Q: What surface of the target does the binder cover?

A: The binder, a nanobody, covers a mostly helical face of a tail assembly chaperone, where hydrophobic side chains lie beside charged ones. All structures and binding effects here are computed estimates that experiments would have to confirm.

Q: The target sequence is MTDQPVTEAQPGPKYPHVYVQLTGQDGNAFMVMGLVQRALREAGASKEELDAYLAESMSGDYENLLRVAASWVEVG

The starting nanobody is QVQLQESGGGLVQAGGSLRLSCTYSGQYDDDYLDGWFRQAPGKERETVATINDDTGSTQYADAVKGRFTISRDNAKDTVYLEMNSLKPEDTAVYYCASLDLLDSKKPTVNWGQGTQVTVSS

Predicted structure:
Amino acid sequence: MTDQPVTEAQPGPKYPHVYVQLTGQDGNAFMVMGLVQRALREAGASKEELDAYLAESMSGDYENLLRVAASWVEVG
Amino acid sequence: QVQLQESGGGLVQAGGSLRLSCTYSGQYDDDYLDGWFRQAPGKERETVATINDDTGSTQYADAVKGRFTISRDNAKDTVYLEMNSLKPEDTAVYYCASLDLLDSKKPTVNWGQGTQVTVSS
């Protein structure tokens, strides 16, 4: 009864409680970036985190975009 | 619903400049993410620049950093792409896009019809 639990998330997305449903993945890279960015903002992500998310998303191809999204939030 | 119209494309010599405009009509809010994309013949469409209407933050593809500037004029309902130091590799059809994220509606991406930019050497 002396340990206070550390409530940090398990290894996984940085915001594991934030869920984003992705649709129209082909040709909808803009939608993915916008939906995830909005969800992160509403969850209280800092300006630095929002900028980092967008920069990571634009640093590669579409597969990278999806991988980055899943590294920040739970995706469906 | 939002409609987008690009203008400002054309033929320019390498090293030159152009400013593209994307004018919005219809109903939208300031929570939009706006952007410019381009597609060259035989290549996949790529994101060129984005502007976050909520924070004002901008992001650019590596190939255009330092040469292109995205901006927004809310009084004119217009998003601009200022393109400087143009290269033949910038030749493409440029599209603007707007993401409408109204709280009570499904998200919608609105696309313009495109404007040709041709950079000659």

Numbering runs sequentially along each chain. What does the first trial, Q59H, do?

A: The binder's Gln59, in CDR2, hydrogen-bonds to the backbone of target Asp51 and rests against Leu54, Ala55 and Met58. The variant scores level with the start, which remains the current lead. Histidine keeps those neighbours without the hydrogen bond, suggesting that bond is dispensable.

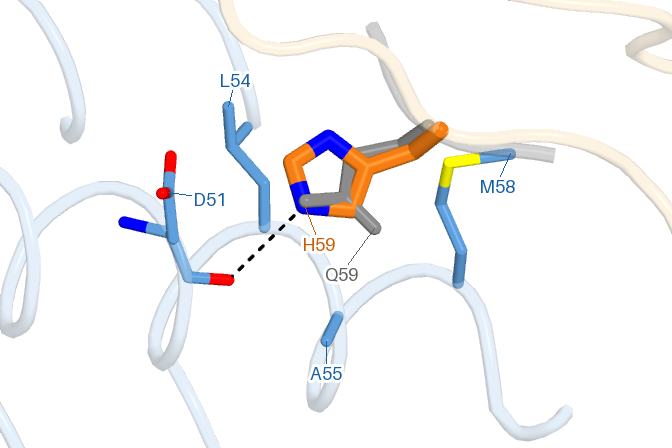
Q59H beside target Asp51, Leu54, Ala55 and Met58, with the old side chain gray, the new one orange and target residues blue. Throughout, dashed lines are the polar contacts of just the one model drawn; only those that persist from model to model count as bonds in the text.

Q: What about D34R/S57L/D103T?

A: Asp34 in CDR1 grazes target Phe30, Ser57 in CDR2 hydrogen-bonds to target Lys47 and Asp51, and Asp103 in CDR3 has no steady partner. The predicted gain is large, making this the current lead. The pose shifts: Leu57 meets target Ala55, Thr103 makes a backbone hydrogen bond to target Arg41, and binder Asp54 switches its salt bridge from Arg41 to Lys47. Arg34 still only grazes Phe30. No single substitution can take the credit.

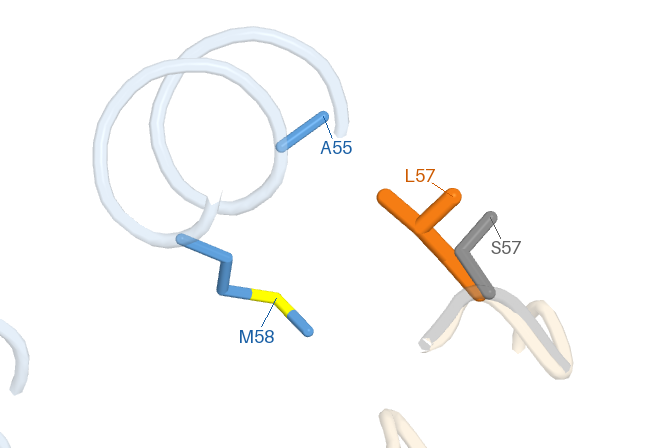
S57L near target Ala55 and Met58, with the old binder laid onto the new pose.

Q: How does R34I/T58I/V109L fare?

A: Arg34 skims target Phe30, Thr58 has no lasting contact, and Val109 in CDR3 lies against target Phe30 and Met31. The variant scores far below the current lead. No reliable pose emerges, so the cause is unclear.

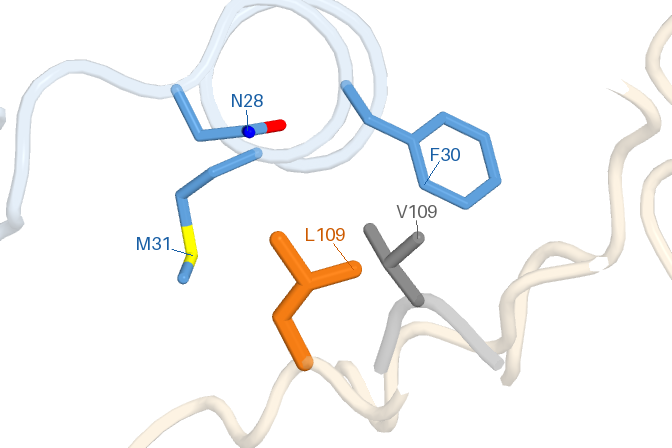
V109L near target Asn28, Phe30 and Met31.

Q: And G35R/L57K/K106Y?

A: Gly35 brushes target Phe30, Leu57 contacts target Ala55, and Lys106 hydrogen-bonds to target Gln25. The set is predicted to destabilize the complex severely. Its placement is uncertain, though arginine may be too bulky for a glycine's spot beside Phe30.

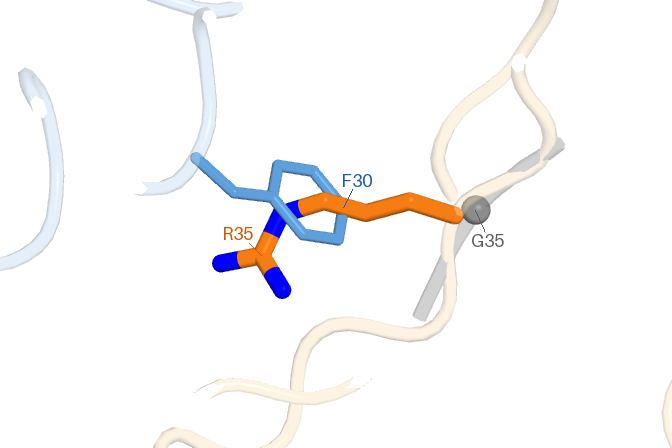
G35R near target Phe30, with the variant laid onto the earlier design's pose.

Q: What happens with S104D/K106W?

A: In CDR3, Ser104 lightly touches target Arg38, Arg41 and Glu42, while Lys106 bonds to Gln25. The pair underperforms in silico. Asp104 finds no steady partner, and Trp106 lies on target Leu35 and Arg38, perhaps a poor exchange for the hydrogen bond.

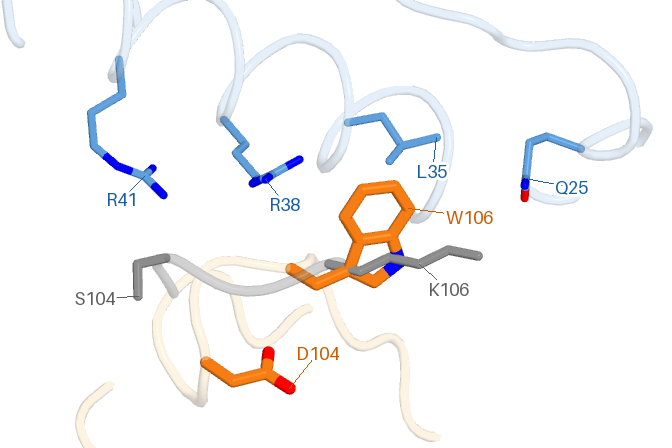
S104D/K106W with target Gln25, Leu35, Arg38 and Arg41.

Q: What comes of R34Y/G35Y/S98D?

A: All three original residues sit at the fringe of target Phe30. The predicted effect is strongly negative. With no dependable pose, crowding or an ill-placed charge near that ring is only a guess.

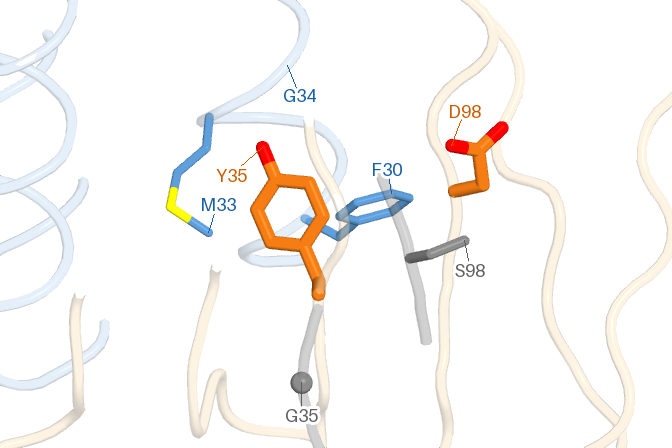
G35Y/S98D near target Phe30, Met33 and Gly34.

Q: What does N52R do?

A: Asn52 in CDR2 just reaches target Leu54 and Met58. The variant scores above the current lead and replaces it. Arg52 packs against both and forms a salt bridge with target Asp51. Its long stem and charged tip probably suit this mixed patch, despite the like charge of target Lys47 nearby.

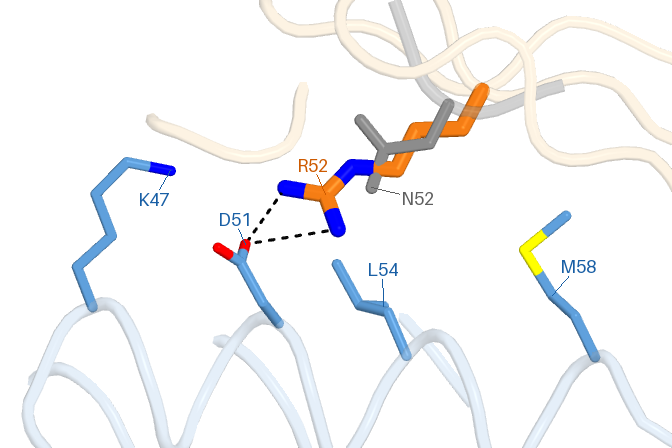
N52R with target Lys47, Asp51, Leu54 and Met58.

Q: How about L33F/R34Q/L101I?

A: Leu33 in CDR1 sits on target Phe30 and Met33, and Arg34 grazes Phe30. Leu101 in CDR3 contacts target Leu54 and makes backbone hydrogen bonds to Gln37 and Arg41. The result is a large predicted loss. Phe33 additionally reaches Leu54 and Met58, and Gln34 stays peripheral. Ile101 leans on Gln37 but loses the bond to it and the Leu54 contact. Extra contacts need not mean a better fit.

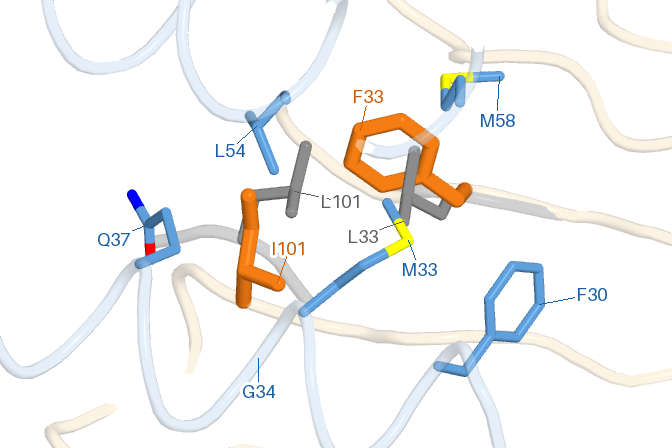
L33F/L101I with target Phe30, Met33, Gln37, Leu54 and Met58.

Q: And L101E?

A: This replaces the same leucine, next to target Gln37, Arg41 and Leu54. It underperforms badly in silico. Glu101 forms a salt bridge with Arg41 and bonds to the backbone of target Arg38, but the leucine's backbone bonds disappear, as does the one from binder Thr103. The charge pair apparently cannot make up for the loop's original fit.

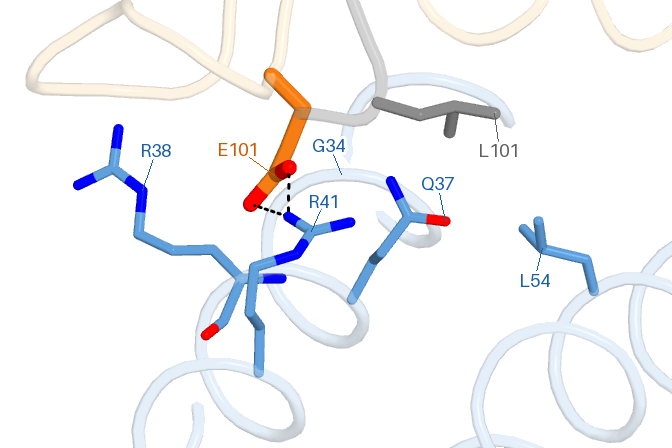
L101E with target Gln37, Arg38, Arg41 and Leu54.

Q: What about L102Q/P107Y?

A: Leu102 has a backbone hydrogen bond to target Arg41, and Pro107 rests on target Gly34, Leu35 and Arg38. The predicted effect is negative. Tyr107 keeps the same partners, while Gln102 hardly reaches Arg41. The lost bond may matter, though either substitution could be responsible.

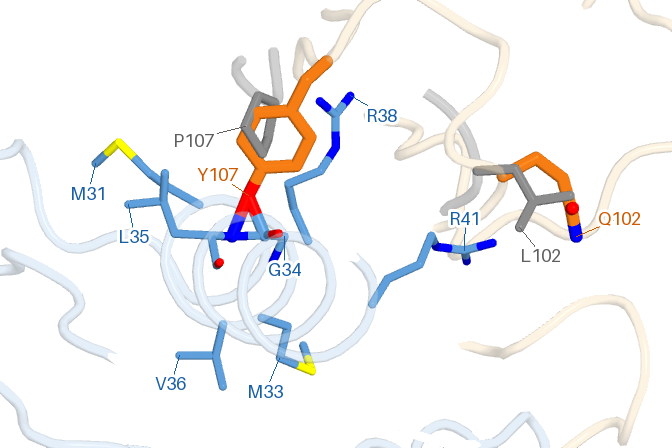
L102Q/P107Y with target Gly34, Leu35, Arg38 and Arg41.

Q: How does A97D fare?

A: Ala97, at the base of CDR3, lies against target Phe30. The variant falls far below the current lead in predicted score. Asp97 still meets the ring, but binder Ile-sized or smaller neighbours are affected, with Val109 losing Phe30 and Pro107 losing target Arg38. A larger, charged group probably disrupts this hydrophobic spot.

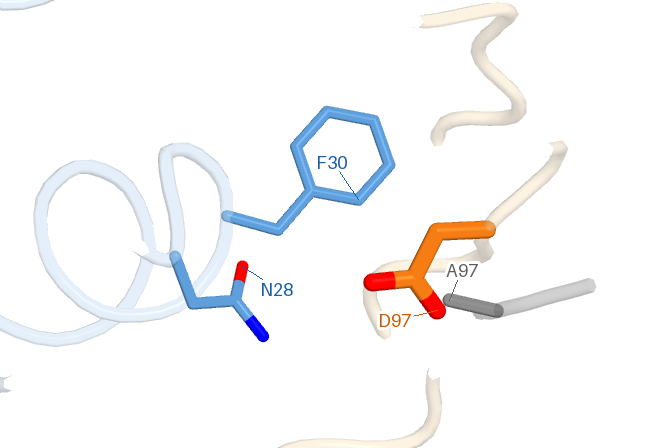
A97D beside target Asn28 and Phe30.

Q: What happens with P107L/V109I?

A: Pro107 covers target Gly34, Leu35 and Arg38, and Val109 covers Phe30 and Met31. The pair is predicted to stabilize the complex and becomes the current lead. Leu107 adds target Met31 and Ile109 adds Asn28. Slightly larger aliphatic side chains plausibly fill this surface better, though their shares cannot be separated.

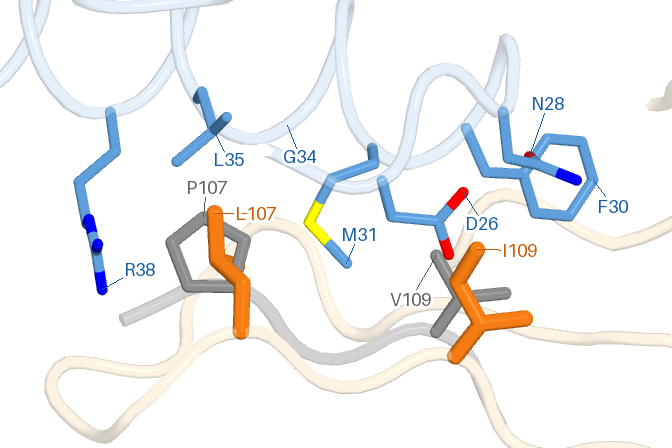
P107L/V109I with target Asn28, Phe30, Met31, Gly34, Leu35 and Arg38.

Q: And L33Y?

A: Leu33 nestles against target Phe30 and Met33. The predicted loss is large. The model cannot place this variant confidently; since the earlier Phe33 variant also scores poorly, an aromatic ring may be too bulky here.

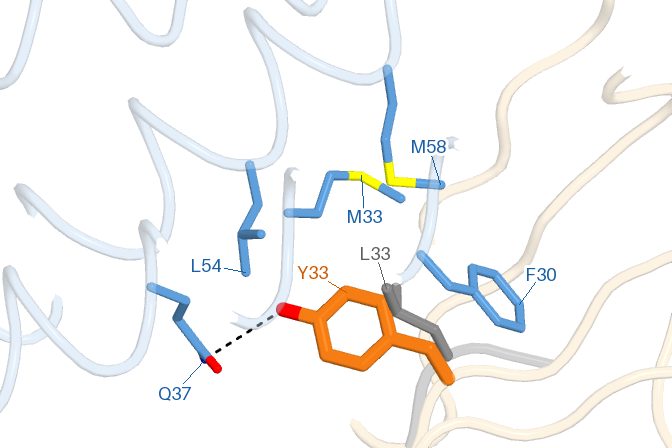
L33Y near target Phe30, Met33, Leu54 and Met58.

Q: What does T50Y/L57A/Q59W do?

A: These CDR2 residues all contact target Met58. Thr50 also touches Phe30, Leu57 touches Ala55, and Gln59 bonds to the backbone of Gly60. The predicted effect is about neutral, so the current lead stays. Tyr50 adds target Met33, Ala57 gives up Ala55, and Trp59 keeps the glutamine's contacts, while binder Leu101 loses Gln37. Gains and losses may cancel.

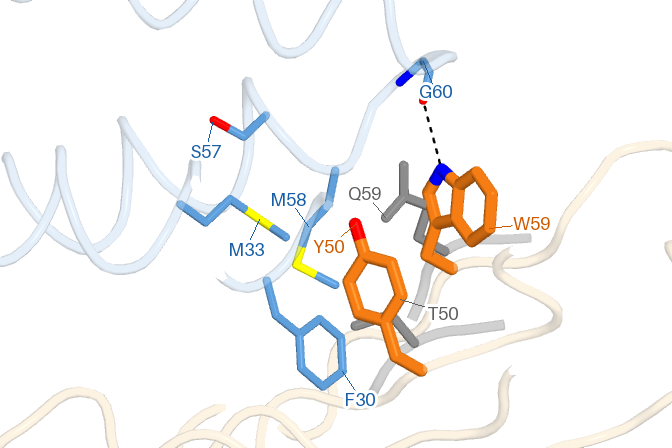
T50Y/Q59W with target Phe30, Met33, Met58 and Gly60.

Q: What about A97M?

A: Ala97 now only skims target Phe30. Methionine is predicted to destabilize the complex sharply. No convincing pose results, but taken with A97D, this suggests there is little room, even for an uncharged side chain.

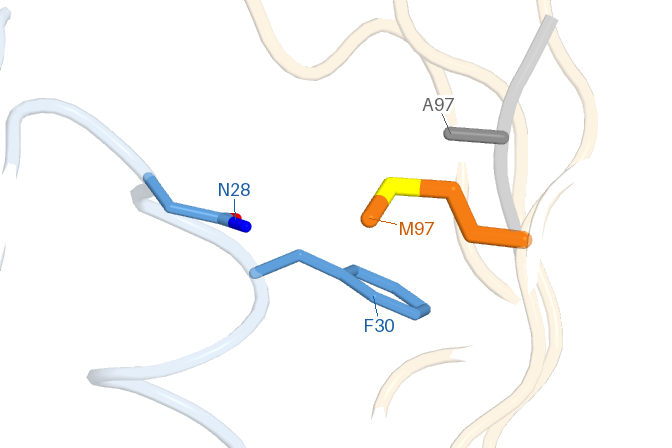
A97M near target Asn28 and Phe30.

Q: How does R52I/T58V fare?

A: Arg52 pairs with target Asp51 and lies along Leu54, while Thr58 brushes target Met58. The variant scores below the current lead. Ile52 packs against Leu54 and Met58, and Val58 remains marginal, so the missing salt bridge is the likeliest cause.

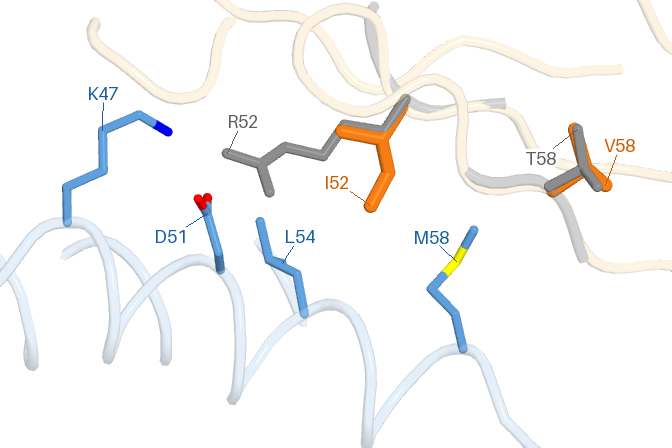
R52I/T58V with target Lys47, Asp51, Leu54 and Met58.

Q: And A97L/K105P/I109L?

A: Ala97 edges target Phe30, Lys105 makes a backbone hydrogen bond to target Arg38, and Ile109 contacts Asn28, Phe30 and Met31. The predicted effect is heavily negative. No trustworthy pose is available, but position 97 is again enlarged, and proline restricts the backbone, so several causes are plausible.

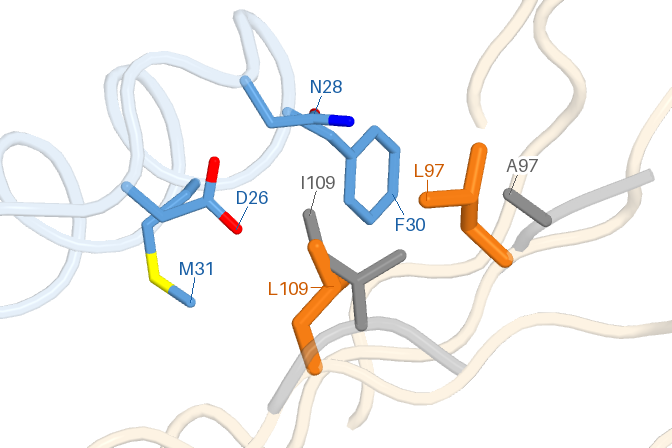
A97L/I109L near target Asp26, Asn28, Phe30 and Met31.

Q: Which design is best overall?

A: The one carrying D34R/S57L/D103T, N52R and P107L/V109I, which scores far above the start and has a confidently predicted interface: QVQLQESGGGLVQAGGSLRLSCTYSGQYDDDYLRGWFRQAPGKERETVATIRDDTGLTQYADAVKGRFTISRDNAKDTVYLEMNSLKPEDTAVYYCASLDLLTSKKLTINWGQGTQVTVSS

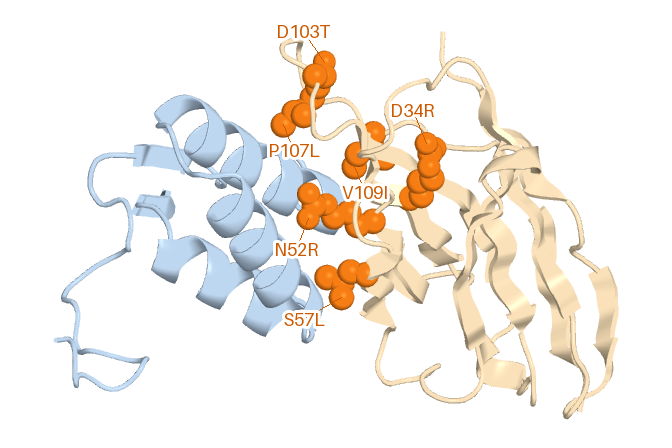
The final complex, with the target pale blue, the binder pale orange and side chains differing from the start as orange spheres.

Q: What does this target want from a binder?

A: The predictions favor close hydrophobic packing around target Phe30 and Met31, supplied by binder Leu33, Phe37, Leu99, Leu107 and Ile109, with a small alanine at 97. In CDR2, they favor Arg52 reaching target Asp51, alongside Asp54 paired with Lys47 and Thr50, Leu57 and Gln59 covering Met58; position 59 appears tolerant. In CDR3, they favor retaining Leu101 and the backbone hydrogen bonds to target Gln37, Arg38 and Arg41.

They argue against larger or charged residues at 97, aromatic rings at 33 and glutamate at 101. Bulk at 35 and leucine at 109 also look risky, though both appear only alongside other substitutions.